Student: The target is dihydroorotate dehydrogenase from a Rhodospirillaceae bacterium, possibly just one domain: MPRQPIYHICVDHVWRAFERGGEITAEPPPQGGGFLHFSTAAQLPQSAAIHFAGREDLVLLTVDPGRLGPGLKWESSRGGTLFPHLYGPLPHDAVIRGEFFSLGGDGNPVLPPLLEEAEE

The starting binder is a nanobody: QVQLQESGGGLVQAGGSLRLSCAVSGSIFSISRMDWYRQAPGKQRELVASLAGDGRTRYADSVKGRFTITRDNAKNTVYLQMNSLKPEDTAVYYCHAFITLSRSTVVFEAYWGQGTQVTVSS

Here is the predicted structure of the unmutated complex.
């Protein structure tokens, strides 16, 4: 079974509320798609550049997809590739690590080192 | 090395009480939240209680009114007082925390203890 983590970007105040026991959930339709968007390690640089360019106070959450349950769906998004979407709140015990990050001086994301799949 | 160590588990009769402890050892900068989870045989791991850095608590519905989470920040220790225990509380109980190791980093990581067995006999 693949053991690759997936990644979610949120703003600092969303993480702070989550840390205090609140939930990270998607906005319901029609304002949002009804799911939380995730990226694989390979997808993350483009996702960050497209959706978070010029944003500050960002937190990168590293998440164990094995703890997300049946609400995790791999669905087509931009470019026709499959992205992880979570229908439902993000469980606290699914979060492996969080790291604050920002865009570089040229506007490109300065992503922290990502967890890699264990080689076996 | 940072370690979370649970203690206080054991065998207890229904209606009894236990107090679990989880001590965080090692060089750390801060602990943001501390939680107790449990996993019974054949079941998924579930949140039992959480204590946020601002003092807010959450409890699973099944334990509300019977369990109390507290912590001693000076000792980096979280406690779970378990009263009116039922056989369905039988599980391995795990301590969980989000920890920042250094003031100079912006990284926080999840740490888990090895678990302590609680067995409630009828």
């Amino acid at each position: 079974m693949p053991r690759q983590p997936i990644y979610h970007i949120c703003v600092d105040h969303v993480w702070r509320a989550f840390e205090r026991g609140g939930e990270i959930t998607a906005e319901p339709p029609p304002q949002g798609g009804g799911f939380l968007h995730f990226s694989t390690a390979a997808q993350l640089p483009q996702s960050a550049a497209i959706h978070f360019a010029g944003r500050e106070d960002l937190v990168l959450l590293t998440v164990d997809p094995g703890r997300l349950g049946p609400g995790l769906k791999w669905e087509s998004s931009r470019g026709g590739t499959l992205f992880p979407h979570l229908y439902g709140p993000l469980p606290h015990d699914a979060v492996i690590r969080g790291e604050f990050f920002s865009l570089g001086g040229d506007g490109n994301p300065v992503l922290p080192p990502l967890l890699e799949e264990a080689e076996e | 090395q940072v370690q979370l160590q649970e203690s206080g588990g054991g065998l207890v009769q229904a209606g009894g009480s236990l107090r679990l402890s989880c001590a965080v050892s090692g060089s750390i900068f801060s602990i943001s939240r501390m939680d107790w989870y449990r996993q019974a045989p054949g079941k998924q791991r579930e949140l039992v209680a959480s204590l946020a850095g601002d003092g807010r608590t959450r409890y699973a519905d099944s334990v509300k009114g019977r369990f109390t989470i507290t912590r001693d920040n000076a000792k980096n220790t979280v406690y779970l007082q378990m009263n009116s225990l039922k056989p369905e509380d039988t599980a391995v109980y795990y301590c969980h925390a989000f920890i920042t190791l250094s003031r100079s980093t912006v990284v926080f990581e999840a740490y888990w203890g090895q678990g302590t067995q609680v067995t409630v006999s009828s």

Where does it sit?

Tutor: Numbering each chain sequentially, its CDR3 loop pairs with the target strand from Ile96 to Phe100, beside Trp15. CDR1 and CDR2 face the target's Glu19, Arg20 and Gly21, while the framework meets its Asp93. All structures and binding outcomes here are computed, not measured. Each variant is compared with its parent, the best design so far.

Student: Binder Ser32 and Arg33 touch the target's Glu19, and Phe108 rests against its Trp15, Val59, Gly98 and Phe100. Does S32R+R33P+F108M enhance binding?

Tutor: No, predicted binding falls sharply, with no reliable pose. Proline cannot donate arginine's hydrogen bonds, and methionine lacks a flat ring; either could matter.

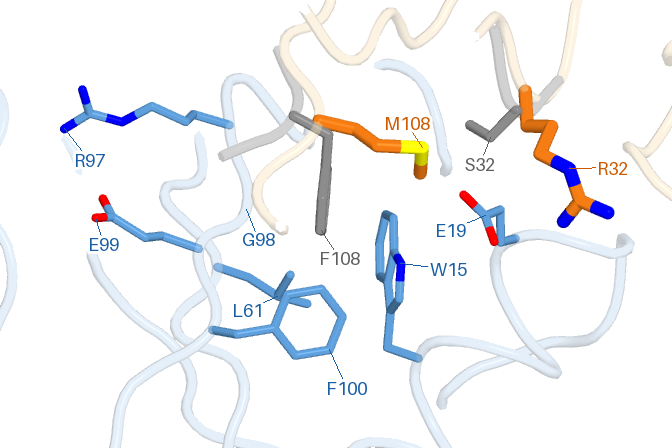
F108M and S32R on the parent's pose near target Trp15, Glu19 and Phe100, with old side chains gray, new ones orange and target residues blue. In every panel, a dashed line is a polar contact in that particular model; the text goes by what most predictions agree on, which may be fewer bonds.

Student: Binder Glu109 forms a salt bridge with the target's Arg97. What happens in S32L+R33Y+E109P, which also changes both Glu19 contacts?

Tutor: Binding likely goes far down, and the placement is uncertain. Proline removes the charge pair and may distort the binder's strand.

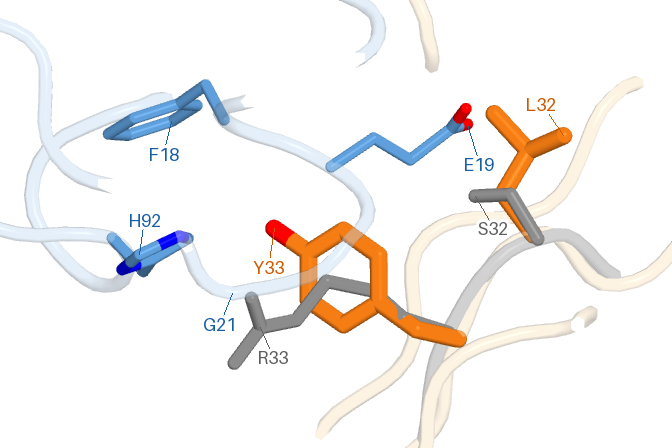
R33Y and S32L on the parent's pose, near target Glu19 and His92.

Student: Binder Phe98 leans on the target's Trp15 and Val95. How would binding shift with S32P+F98L+F108R?

Tutor: It would likely weaken greatly; no dependable pose emerges. Both rings beside the target's Trp15 disappear, and arginine probably suits that greasy patch poorly.

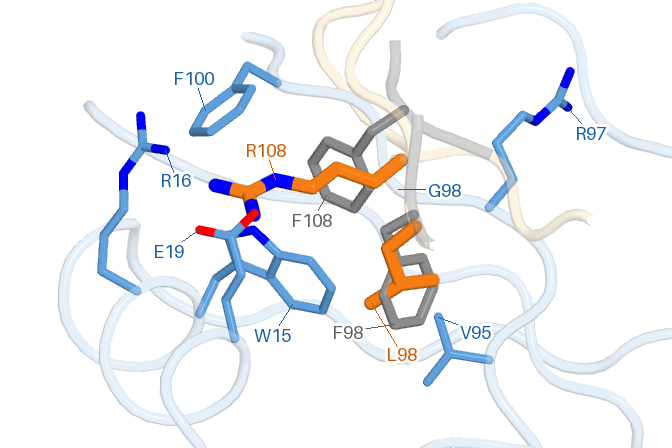
F108R and F98L on the parent's pose, near target Trp15 and Val95.

Student: Binder Arg58 hydrogen-bonds to the target's Gly21 backbone. Does R58T+E109S, also replacing the partner of target Arg97, enhance binding?

Tutor: No, the prediction is much poorer, without a settled pose. Shorter side chains may miss both partners.

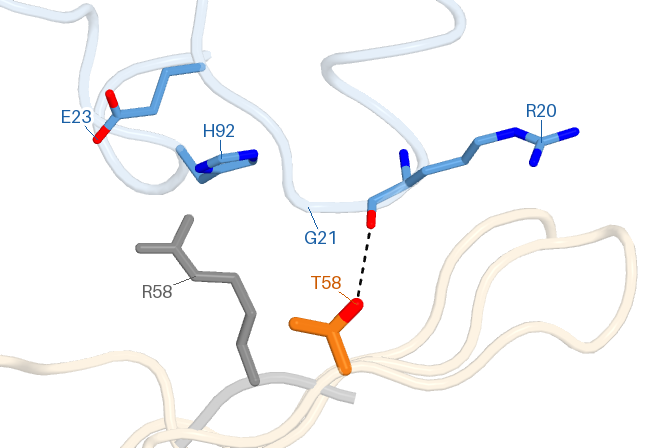
R58T near target Arg20 and Gly21.

Student: What happens in R58H+F98L+E109Y, at the contacts with target Gly21, Trp15 and Arg97?

Tutor: Binding likely drops steeply, with no trustworthy placement. Two charges and the ring at binder position 98 go together, so the cause is unresolved.

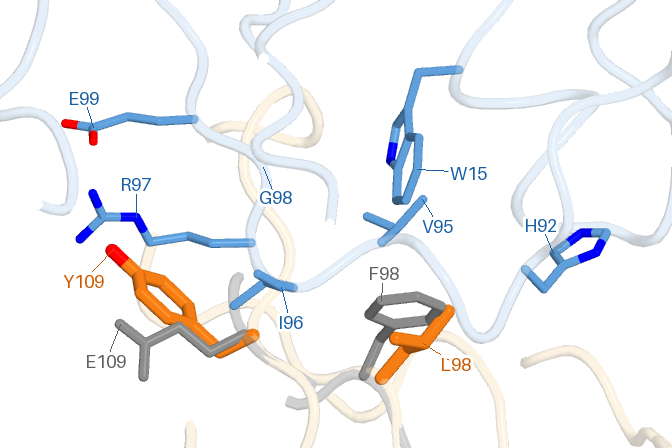
E109Y and F98L on the parent's pose, near target Trp15 and Arg97.

Student: Binder Ala52 sits against the target's Arg20. How would binding shift with S32H+A52N+E109W, which also alters the Glu19 and Arg97 contacts?

Tutor: It would likely weaken severely, leaving the pose unclear. All three side chains grow, so crowding is plausible.

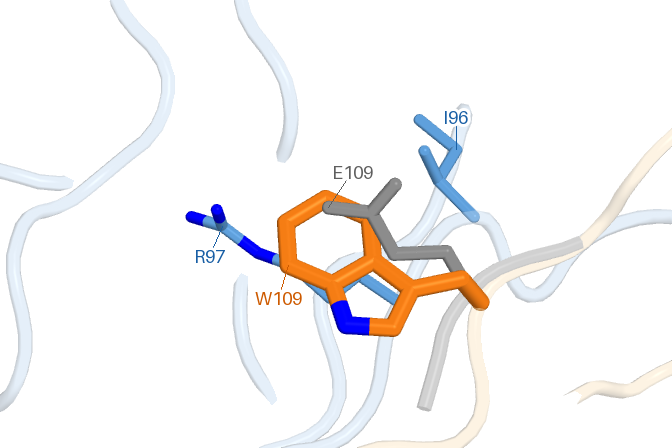
E109W on the parent's pose, near target Ile96 and Arg97.

Student: Binder Asp54 makes a salt bridge with the target's Arg20, and Ala110 pairs backbones with its Ile96. Does D54E+F108L+A110T enhance binding?

Tutor: No, expected binding is far lower, and no pose is convincing. Glutamate keeps the charge, but its extra length, the lost ring or threonine's branching could spoil the fit.

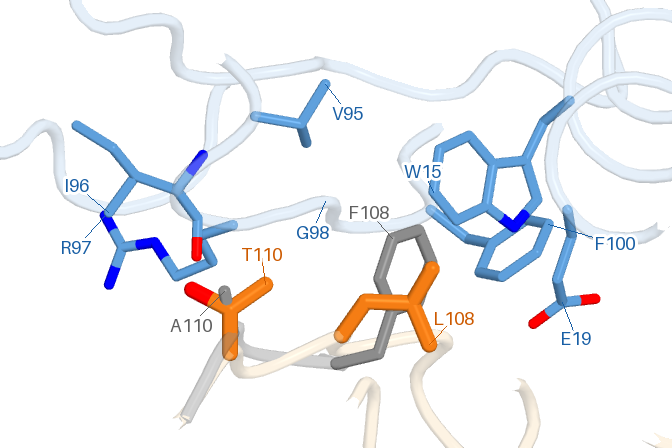
F108L and A110T on the parent's pose, near target Trp15 and Ile96.

Student: Binder Arg56 only grazes the target's Arg20, while Phe98 contacts its Trp15 and Val95. What happens in R56I+F98Y?

Tutor: Binding likely goes up, and this becomes the parent. Tyr98 keeps that packing and adds a hydrogen bond to the target's His92. Ile56 stays peripheral but removes a positive charge near the target's Arg20. Either could help.

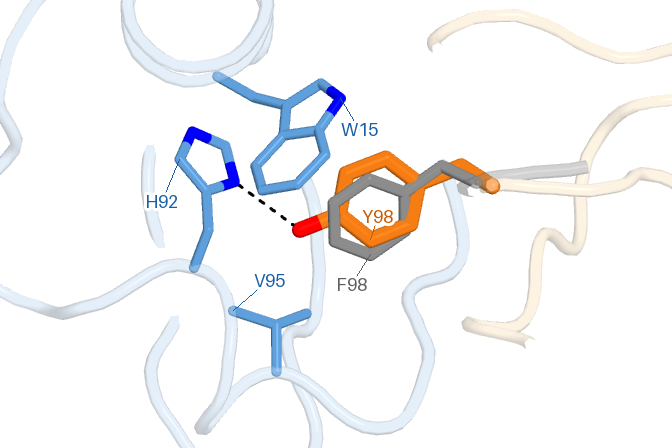
F98Y near target Trp15, His92 and Val95.

Student: Binder Arg33 hydrogen-bonds to the target's Glu19 backbone and His92, and Phe108 lies against its Trp15. How would binding shift with R33N+F108N?

Tutor: It would likely weaken drastically, with no credible pose. Asparagine is probably too short for the first job and too polar for the second.

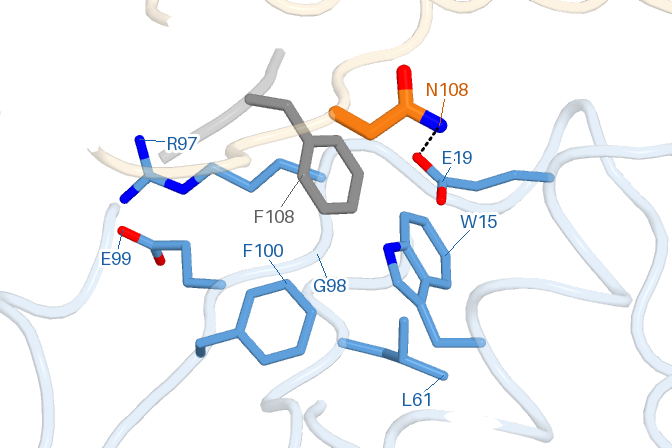
F108N near target Trp15 and Phe100.

Student: Does D54E+Y98P enhance binding? Those binder positions hold the target's Arg20 and His92, respectively.

Tutor: No, modelled binding plunges and the placement is doubtful. Proline removes both ring and hydroxyl, and may disrupt the nanobody's own strand.

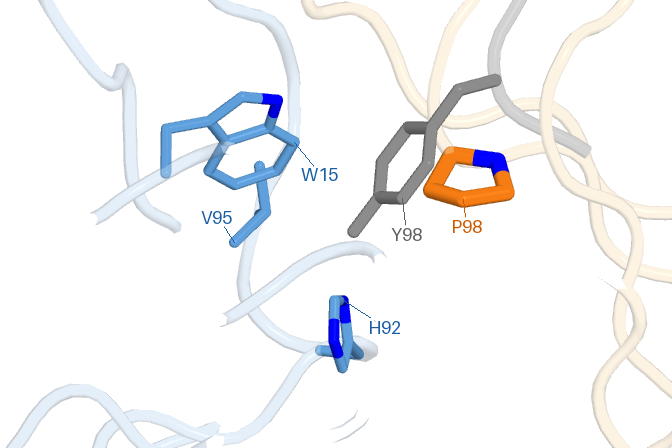
Y98P on the parent's pose, near target Trp15, His92 and Val95.

Student: What happens in R33T+F108L, changing the contacts with target Glu19, His92 and Trp15?

Tutor: Binding likely falls a long way, without a firm pose. Leucine remains hydrophobic but offers less surface, and threonine lacks arginine's reach.

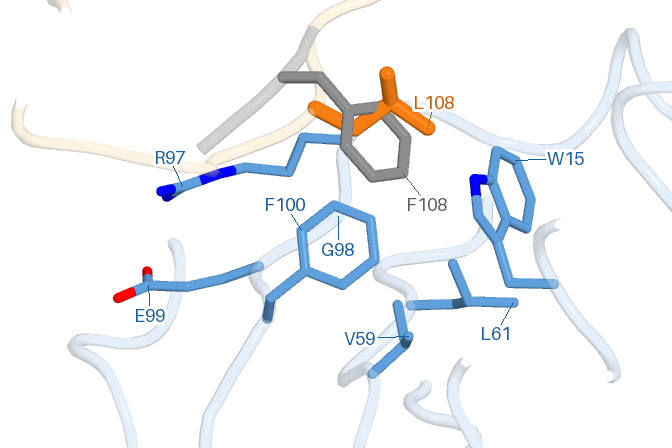
F108L on the parent's pose, near target Trp15 and Phe100.

Student: How would binding shift with Y98Q+F108Y+A110Y, at both rings touching target Trp15 and the backbone link to its Ile96?

Tutor: It would likely weaken greatly, with no secure placement. A ring is lost, a hydroxyl enters a nonpolar patch, and alanine gives way to bulk; any could hurt.

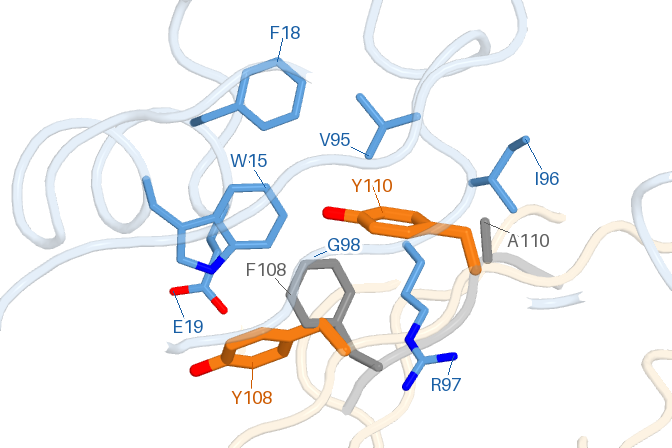
F108Y and A110Y near target Trp15 and Ile96.

Student: Binder Arg58 now just touches the target's Gly21. Val106 and Val107 contact its Glu99, and Val106 pairs backbones with its Phe100. Does R58N+V106G+V107Y enhance binding?

Tutor: Yes, predicted binding improves, making this the parent. Asn58 hydrogen-bonds to the target's Arg20 backbone. Tyr107 lies against the target's Arg97 and Glu99 and hydrogen-bonds to that arginine, while Gly106 loses the backbone pairing. The gains apparently outweigh that loss, though no single mutation can be credited.

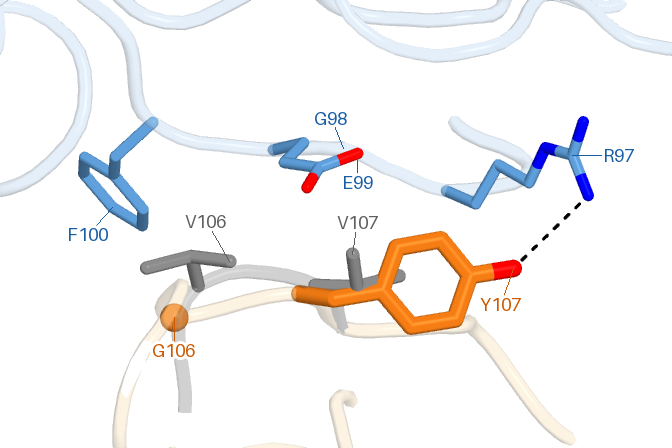
V107Y and V106G near target Arg97, Glu99 and Phe100.

Student: Binder Ser32 hydrogen-bonds to the target's Glu19, and Asn58 to its Arg20. What happens in S32Y+N58M?

Tutor: Binding likely goes far down, and the pose is unresolved. Methionine cannot replace asparagine's hydrogen bond, and tyrosine may not fit serine's space.

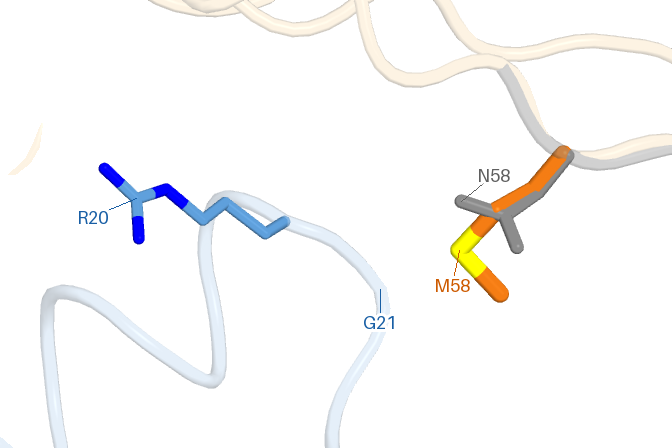
N58M on the parent's pose, near target Arg20 and Gly21.

Student: Binder Arg33 now also bonds to the target's Phe18 backbone, Tyr98 bonds to its His92 backbone, and Thr105 touches its Glu99. How would binding shift with R33Q+Y98M+T105F?

Tutor: It would likely weaken sharply, with no reliable arrangement. Changing both partners of the target's His92 may undo that hydrogen-bond network.

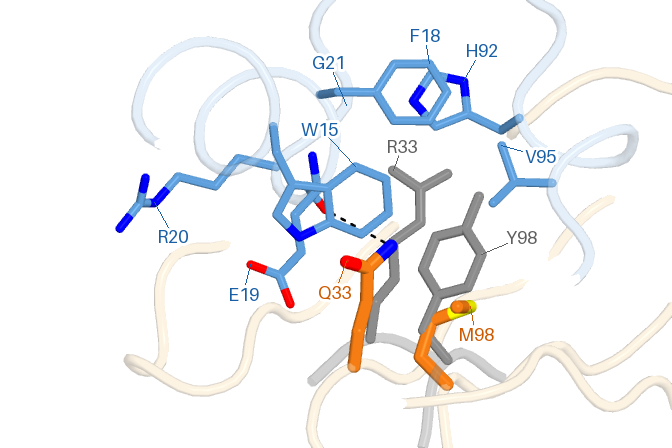
R33Q and Y98M near target Trp15, Glu19 and His92.

Student: Does Y98F+F108L enhance binding? Both original rings contact the target's Trp15.

Tutor: No, computed binding is much weaker. Phe98 keeps its packing but loses the bond to target His92. Leu108 retains its backbone pairing and touches the target's Trp15 and Glu19, but leaves its Arg97 and Phe100. Binder Gly106 gains a backbone bond to that Phe100, apparently too little compensation.

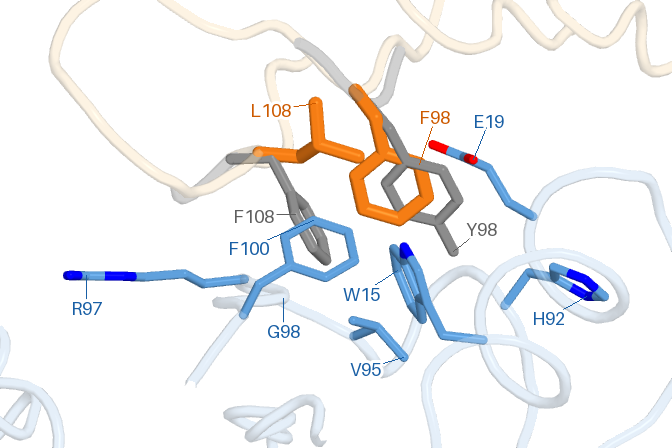
F108L and Y98F near target Trp15, His92 and Phe100.

Student: Binder Thr105 touches the target's Glu99, Gly106 skims its Gly98 and Phe100, and Phe108 covers Trp15. What happens in T105D+G106R+F108L?

Tutor: Binding likely goes down. Arg106 hydrogen-bonds to the target's Phe100 backbone, but Asp105 finds no lasting contact, perhaps repelled by target Glu99. Leu108 still meets the target's Trp15 and Phe100, but no longer its Arg97.

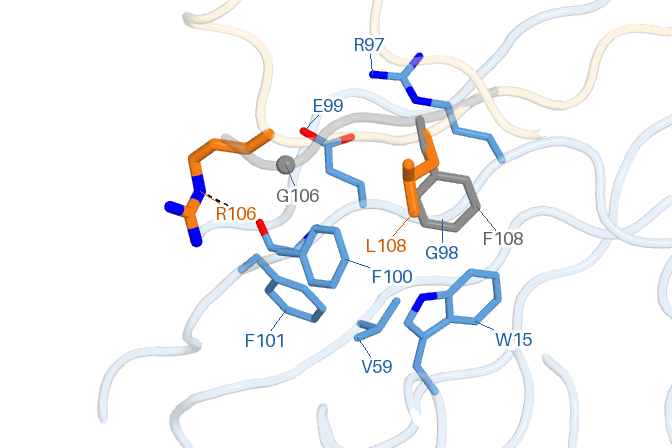
F108L and G106R near target Trp15, Arg97 and Phe100.

Student: Binder Arg33 links the target's Phe18, Glu19 and His92, while Ile56 brushes its Arg20. How would binding shift with R33Y+I56D?

Tutor: It would likely weaken greatly. Tyr33 merely rests on the target's His92, and Asp56 forms no salt bridge with its Arg20. Binder Asn58 loses its hydrogen bond, although Tyr37 gains one to target Asp93 and Tyr98 reaches target Phe18. Losing arginine's hydrogen bonds is a plausible cause.

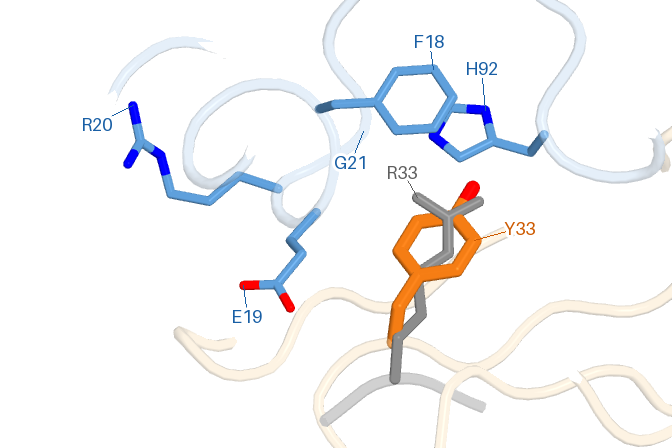
R33Y near target Phe18, Glu19 and His92.

Student: Which design comes out best?

Tutor: The one carrying R56I+R58N+F98Y+V106G+V107Y, predicted to bind far better than the start, with a confidently modelled interface: QVQLQESGGGLVQAGGSLRLSCAVSGSIFSISRMDWYRQAPGKQRELVASLAGDGITNYADSVKGRFTITRDNAKNTVYLQMNSLKPEDTAVYYCHAYITLSRSTGYFEAYWGQGTQVTVSS

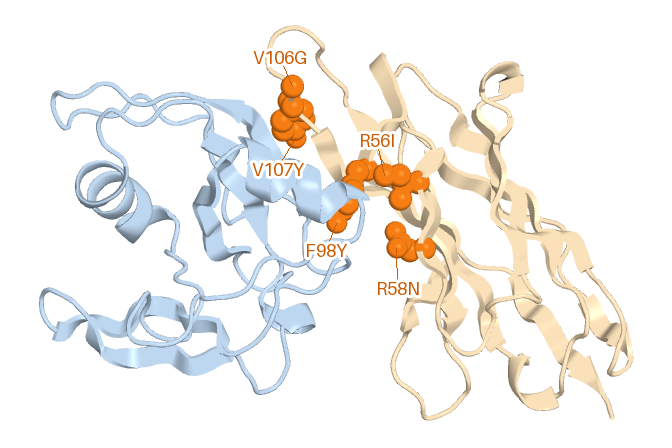
The final complex, with the target pale blue, the binder pale orange and the changed side chains as orange spheres.

Student: So what does this target want from a binder?

Tutor: The predictions favor a CDR3 that pairs backbones with the target's Gly98 and Ile96 through binder Phe108 and Ala110. They favor aromatic packing on the target's Trp15: phenylalanine at binder position 108 and tyrosine at 98, whose hydroxyl can reach target His92. Binder Tyr107 and Glu109 lie against the target's Arg97.

Around the target's Phe18 to Arg20, they favor polar partners: a small Ser32, a long hydrogen-bond donor in Arg33, an acidic Asp54 and a backbone-binding Asn58. In the framework, binder Arg45 keeps a salt bridge with target Asp93.

They disfavor replacing binder Phe108 or Arg33, losing the ring at 98, adding bulk at 32 or 110, and putting proline at these contacts. Every variant combines mutations, so these preferences are inferred from patterns across variants.